Mutating a nanobody against a Thalassospira immunity protein

The target is the Immunity protein 63 domain-containing protein from Thalassospira.

Target sequence: MIPEYENILSSIKPPLADVGFCLIDNSDFLAEFETTDGWKIKFEGERYYRPLIEISITPPEEDDGYSVRILMECFWEVKGGKSTPPTAVNQANFINERLRGWISKKENYEIYYKKKNEVIGG

Starting nanobody, numbered sequentially along the chain: EVQLVESGGGLVQPGGSLRLSCAASGFTIVFYLMSWVRQAPGKGLEWIGRIFYDGIAYYNPSLKSLVTISRDNSKNTLYLQMNSLRAEDTATYYCARLVDIHGRLGYWGQGTTVTVSS

The predicted pose of the binder on its target:
């Protein structure tokens, strides 16, 4: 990634590595991670409005990614309490903590699809 | 349901200051990119600035010295501080939620009117 996003990318590598994500591609505005069991992460930096980033996660054998920021919002709506800002590090920590639990459970995505439709229909 | 409600507008003298508020409901503000825009009478929309997830704001260069965007996540509220106001700052001010990182505006409030007159 370009130097501006490389610092952010370096900050997310440790928590992602703890759950088996290896960096498999790194271009100017895109970095991709994958686990051996087929989870994928896409880290995208915005070209014109720095330091905007998007992190998406794709479960094994699925084609479409899920916005980690929106997954975090859905998690906190269900759990309640005080949410954390979706900084890149906080999104990586969310993946680290929830990959094998909440993120892996298909039933937790109902709220995500509702929010996705609000963003598109909006 | 998503709602954005602006408040704090009114009549202010030239050189004065004003803080606008935007109360958000139906979503958690910290997870979204938020923006302020304005529309002067008979004019098009003018972008003021936006605030990112980490709380850093970016501004229209022509307005940068006059405005400050901030956020209170515990109150789910966005703020616009305006200083050194002039008659040309008379407008309806809107807060907006962006669709994505590519900058498209999705939801708008009803607006709050600021009138700057001597």
């Amino acid at each position: 990634m370009i130097p501006e996003y490389e610092n952010i990318l370096s900050s997310i590598k440790p928590p992602l590595a703890d759950v088996g994500f290896c960096l498999i591609d790194n271009s100017d505005f895109l970095a991709e991670f994958e686990t051996t069991d087929g989870w994928k992460i896409k880290f995208e930096g915005e070209r014109y409005y720095r330091p905007l980033i998007e992190i998406s996660i794709t479960p094994p054998e699925e084609d479409d990614g899920y916005s980690v920021r929106i997954l975090m919002e859905c998690f906190w709506e269900v759990k309640g309490g005080k949410s954390t800002p979706p900084t890149a590090v906080n999104q990586a920590n969310f993946i680290n903590e929830r990959l094998r639990g909440w993120i892996s459970k298909k039933e937790n995505y109902e709220i995500y699809y509702k929010k996705k439709n609000e963003v598109i229909g909006g | 349901e998503v709602q954005l409600v602006e408040s704090g507008g009114g009549l202010v003298q030239p050189g004065g200051s004003l803080r606008l508020s935007c109360a958000a409901s139906g979503f958690t503000i910290v997870f979204y990119l938020m923006s302020w825009v304005r529309q002067a009478p008979g004019k098009g929309l003018e972008w003021i600035g936006r605030i990112f997830y980490d709380g850093i704001a970016y501004y229209n260069p022509s307005l940068k010295s006059l405005v400050t965007i901030s956020r209170d996540n515990s109150k789910n509220t966005l703020y616009l501080q305006m200083n050194s106001l002039r008659a040309e700052d008379t407008a309806t001010y809107y807060c907006a939620r962006l669709v994505d990182i590519h900058g498209r505006l999705g939801y708008w409030g009803q607006g709050t009117t600021v009138t700057v007159s001597s």

The structures and outcomes we discuss are all model predictions, and none has been checked by experiment.

Round one makes three nanobody mutations: F to D at position 31 in CDR1, and I to K at 101 and H to N at 102 in CDR3. The starting design has no reliable placement on the target, so we cannot say what its residues touch. The variant scores below it. Its placement is also uncertain, leaving no contacts to explain why.

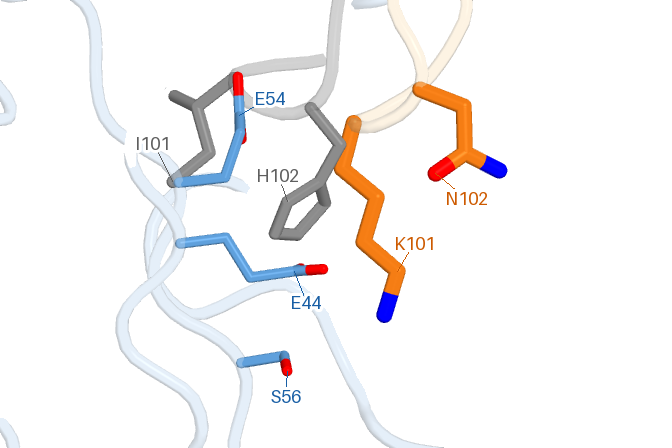
I to K at 101 and H to N at 102, with the old binder overlaid on the new pose, old side chains gray, new ones orange, and target E44, E54 and S56 blue. These views use one predicted model apiece and draw its polar contacts as dashes; some don't hold up in repeat predictions, and the text doesn't count them.

Round two changes Y to K at position 32, replacing a CDR1 ring of unknown contacts with a flexible positive charge. This is predicted to be harmful. The ring may matter, though neither design sits clearly enough to show how.

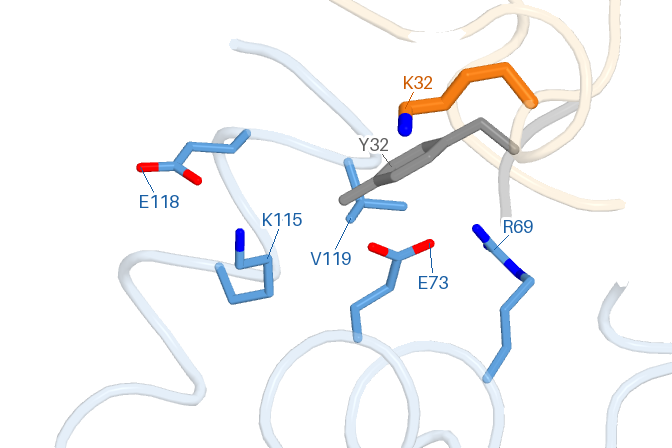
Y to K at 32, with target R69, E73 and K115.

Round three combines F to W at position 31, Y to M at 53 in CDR2, and I to H at 101, again without known contacts. Predicted binding is weaker. The pose remains unresolved, and we cannot single out a cause.

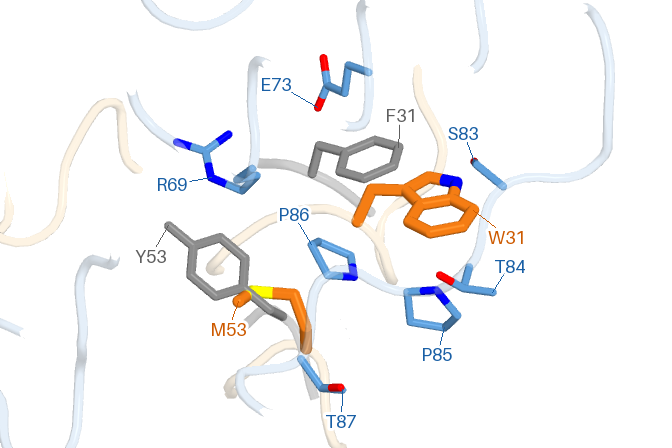
F to W at 31 and Y to M at 53, with target R69, E73 and P86.

Round four makes two hydrophobic residues polar: F to D at position 52 in CDR2 and I to S at 101. The pair is predicted to be harmless, but no help. We still have no dependable pose, and the starting design remains the incumbent, our best so far.

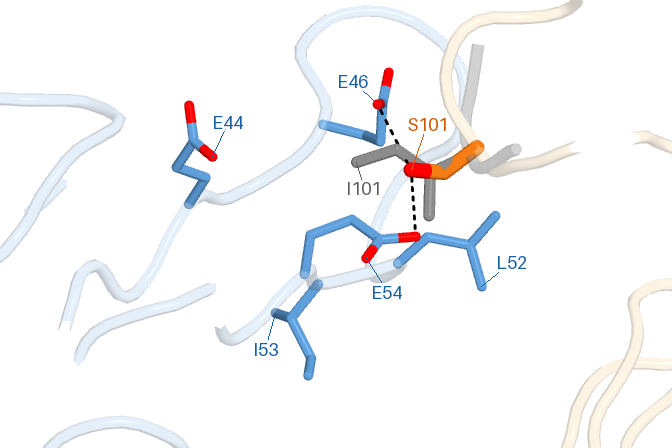
I to S at 101, with target E46, L52 and E54.

Round five alters CDR3, with R to Y at position 97 and H to R at 102. It scores far above the start and becomes the incumbent. Now we have a pose to read. Binder Y97 rests against target V119 and hydrogen-bonds to its backbone, while binder R102 forms a salt bridge with target E44. Either could anchor the loop.

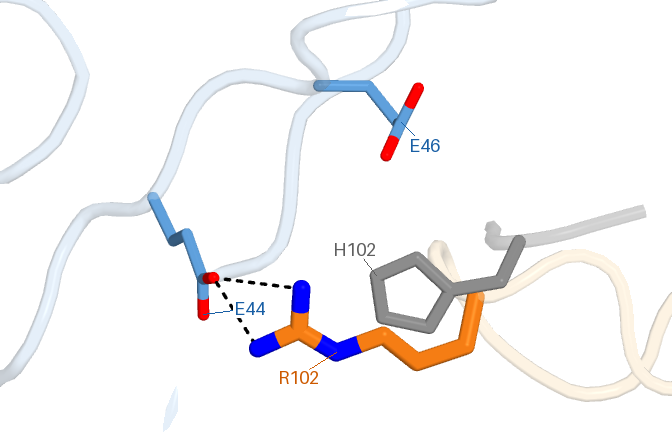
H to R at 102, with target E44 and E46.

Round six tries Y to R at position 32. The tyrosine lies against the target's helical residues E73 and V119, hydrogen-bonding to E73. The mutation is computed to be unfavorable. Arginine makes a salt bridge with E73, but also approaches target R69 and K115, and repulsion from these positive neighbors may outweigh that gain.

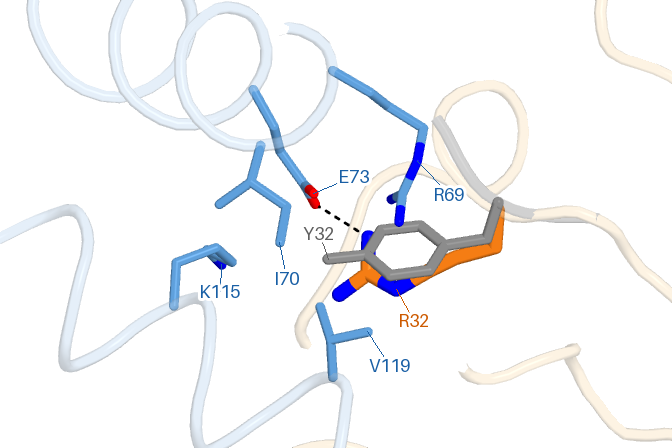
Y to R at 32, with target R69, E73 and K115.

Round seven brings V to I at position 30, F to D at 52 and A to T at 57. The valine touches target P85, the phenylalanine covers target P51 and L52, and the alanine has no lasting partner. Predicted binding is essentially unchanged, so the incumbent stays. Binder I30 meets target S83, while positions 52 and 57 make no stable contact. The phenylalanine ring seems dispensable.

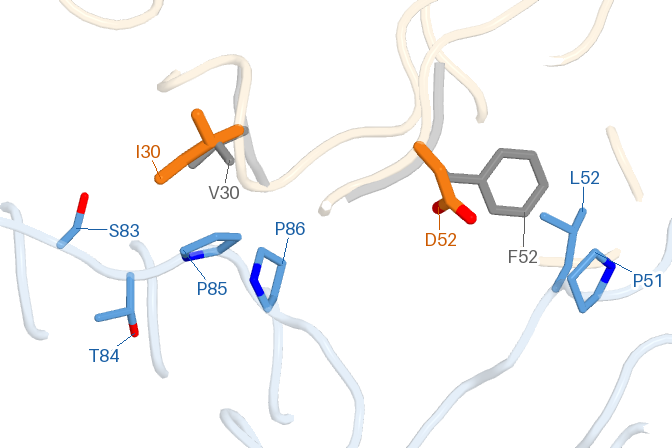
V to I at 30 and F to D at 52, with target P51, L52, S83 and P85.

Round eight pairs F to N at position 52 with Y to W at 53. Beside that same phenylalanine, the tyrosine touches target R69 and P86 and hydrogen-bonds to R69. The pair is predicted to be helpful and is carried forward. Binder N52 only grazes target L52, but the tryptophan spans target L52, R69 and P86. Its broader ring plausibly repays the lost hydrogen bond, although this round cannot separate the two mutations.

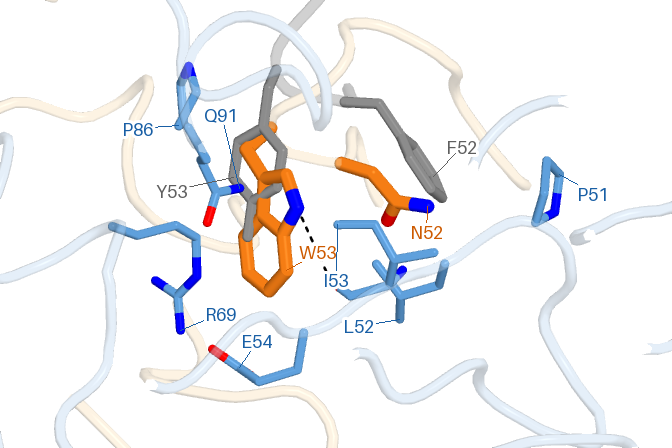
F to N at 52 and Y to W at 53, with target L52, R69 and P86.

Round nine changes Y to I at position 32, removing the ring that meets target E73 and V119. Predicted binding is much weaker, and the nanobody can no longer be placed reliably. Isoleucine is hydrophobic, but probably cannot replace tyrosine's reach and hydrogen bond.

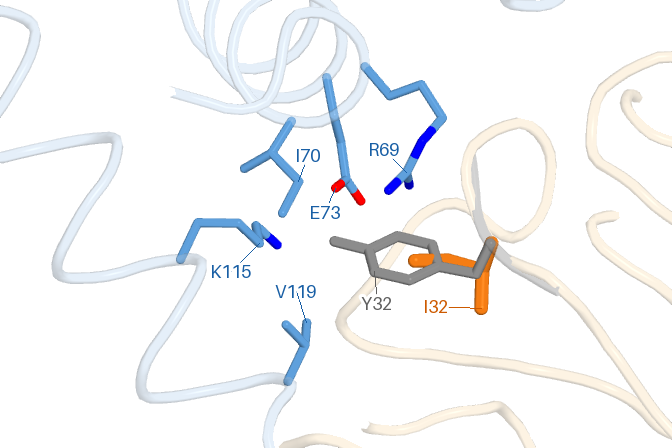
Y to I at 32, overlaid on the earlier pose, with target E73 and V119.

Round ten tries Y to N at position 32 together with L to I at 33, where the leucine touches target L52. The variant scores far below the incumbent and has no clear pose. A short polar side chain appears to be no substitute for tyrosine either, though position 33 may share the blame.

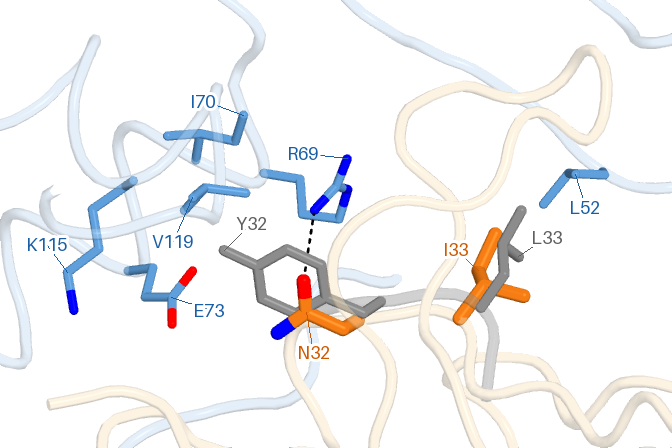
Y to N at 32 and L to I at 33, with target L52, E73 and V119.

Round eleven combines N to S at position 52, Y to R at 97 and I to A at 101. The asparagine brushes target L52, and the tyrosine bonds to target V119. The isoleucine contacts target E46, L52, I53 and E54, with its backbone bonding to E54. The set is predicted to be harmful. Serine still brushes L52, but arginine loses the V119 bond, and alanine touches just target E46 and Y49. A looser CDR3 is the likely cost.

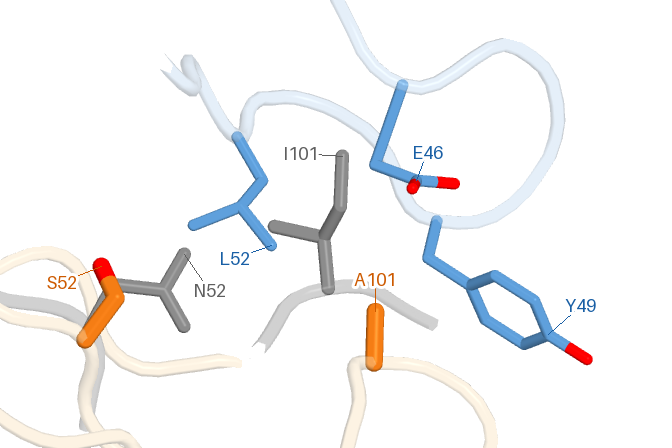
I to A at 101 and N to S at 52, the old binder overlaid on the new pose, with target E46, Y49 and L52.

Round twelve changes Y to S at position 107, where the CDR3 tyrosine leans on target I120 and G121. Predicted binding is stronger, and we keep the serine. It has no persistent contact here. Elsewhere, binder Y32 gains target I70 and binder V99 loses target V119. Less bulk may let the interface settle, but the contacts give no clear explanation.

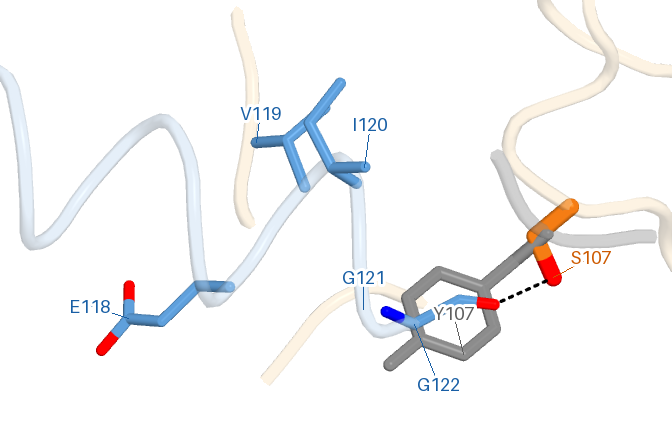
Y to S at 107, with target V119, I120 and G121.

Round thirteen makes T to R at position 28, V to I at 30 and Y to T at 97. The old residues touch target E73, P85 and V119, respectively. The combination is computed to be favorable and becomes the incumbent. Binder R28 keeps a bond from its backbone to E73, T97 keeps the bond to V119's backbone, and I30 skims the target loop from S83 to P86. Binder R50 also gains a hydrogen bond to target Y49. The benefit may lie in such adjustments, with no single mutation earning the credit.

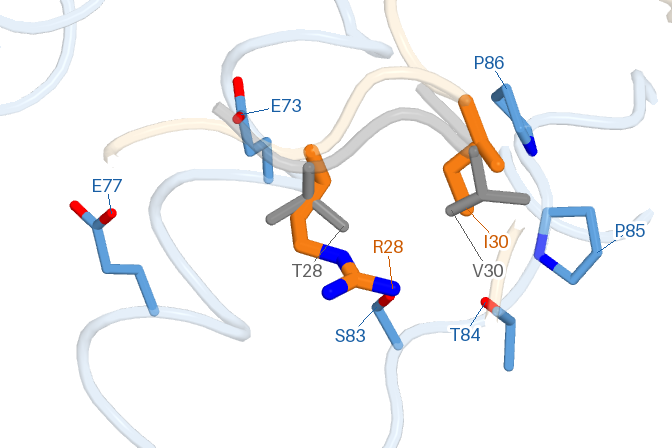
T to R at 28 and V to I at 30, with target E73, S83 and P85.

Round fourteen tries W to Y at position 53, L to D at 98 and S to Y at 107. The tryptophan touches target L52, E54, R69 and P86 and bonds to the target backbone at I53. The leucine grazes target I120, and the serine by now bonds to the target backbone at E118 and V119. The variant scores far below the incumbent. Binder Y53 loses the packing on L52 and E54, D98 puts a charge by hydrophobic I120, and Y107 retains only the bond between backbones. Each could contribute.

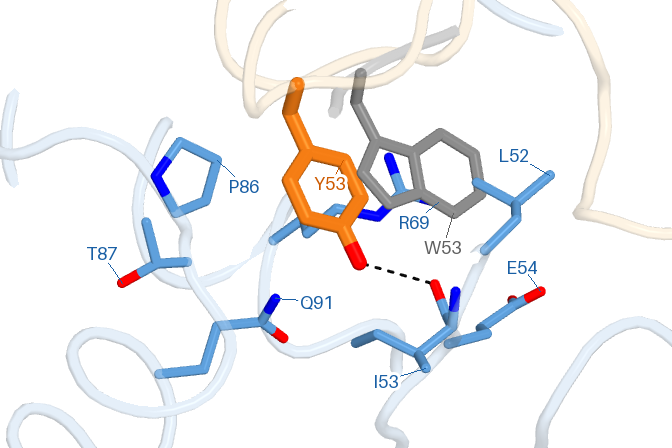
W to Y at 53, with target L52, E54, R69 and P86.

Round fifteen pairs W to Y at position 53, in that same site, with T to R at 97, where threonine bonds to target V119. This is computed to be unfavorable. The pose shifts, the tyrosine holds only target R69 and P86, and the arginine forms a salt bridge with target E118. That bridge apparently does not make up for the lost contacts.

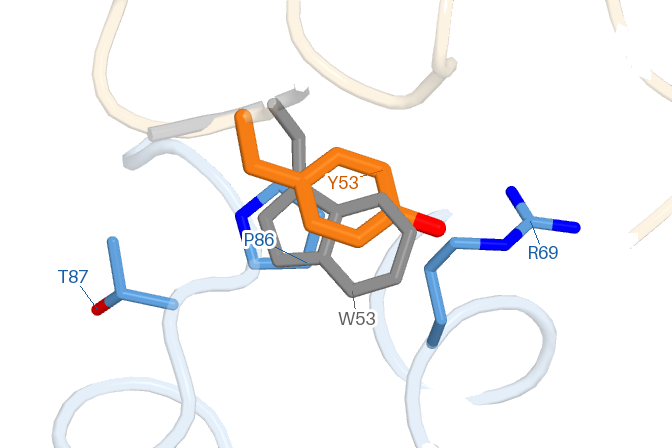
W to Y at 53, the old binder overlaid on the new pose, with target R69 and P86.

Round sixteen makes T to V at position 97 and I to V at 101. The threonine bonds to target V119, and the isoleucine now lies against target E46 and Y49. Predicted binding is weaker. Binder V97 keeps its packing but has no hydroxyl for the bond, and the shorter V101 reaches only Y49. Either loss could be responsible.

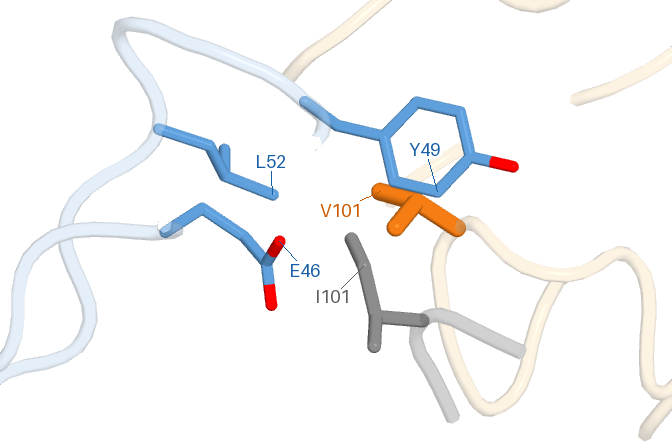
I to V at 101, with target E46 and Y49.

Round seventeen tests W to Y at position 53 alone, replacing the ring that spans target L52, E54, R69 and P86. It is predicted to be very harmful. Yet tyrosine keeps most of these contacts and the bond to target I53's backbone, and even adds one to R69. It does lose E54, and binder R50 loses its bond to target Y49. The contacts only partly explain so large a drop, but the larger ring may fill the site better.

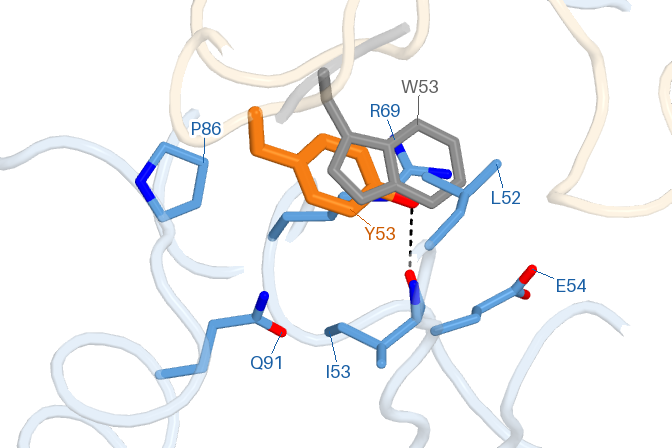
W to Y at 53, with target L52, I53, E54 and R69.

Our best design is therefore the one from round thirteen. It carries R28, I30, N52, W53, T97, R102 and S107, scores far above the start, and has a confidently predicted interface.

Final sequence: EVQLVESGGGLVQPGGSLRLSCAASGFRIIFYLMSWVRQAPGKGLEWIGRINWDGIAYYNPSLKSLVTISRDNSKNTLYLQMNSLRAEDTATYYCATLVDIRGRLGSWGQGTTVTVSS

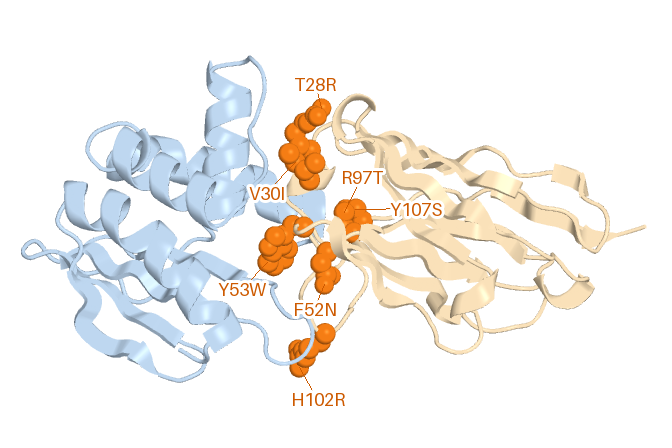
The final complex, with the target pale blue, the binder pale orange, and side chains that differ from the start as orange spheres.

So what does this target want? The predictions favor two particular aromatic residues on the binder: tyrosine at 32, bonding to target E73 while packing against the helices, and tryptophan at 53, spread across target L52, E54, R69 and P86. Binder F31 adds broad packing around target R69, M72 and E73.

They also favor hydroxyl groups that reach the target backbone around V119, with serine at 107 and threonine or tyrosine at 97. Isoleucine at 101 and arginine at 102 appear suitable, although these, like 97, were only varied alongside other positions. Position 52 tolerates a small polar residue.

The predictions argue against shrinking the ring at 53, putting a bulky ring at 107, or replacing Y32, including with a positive charge beside target R69 and K115. In these models, a new salt bridge or hydrogen bond does not by itself make up for losing a well-fitted ring.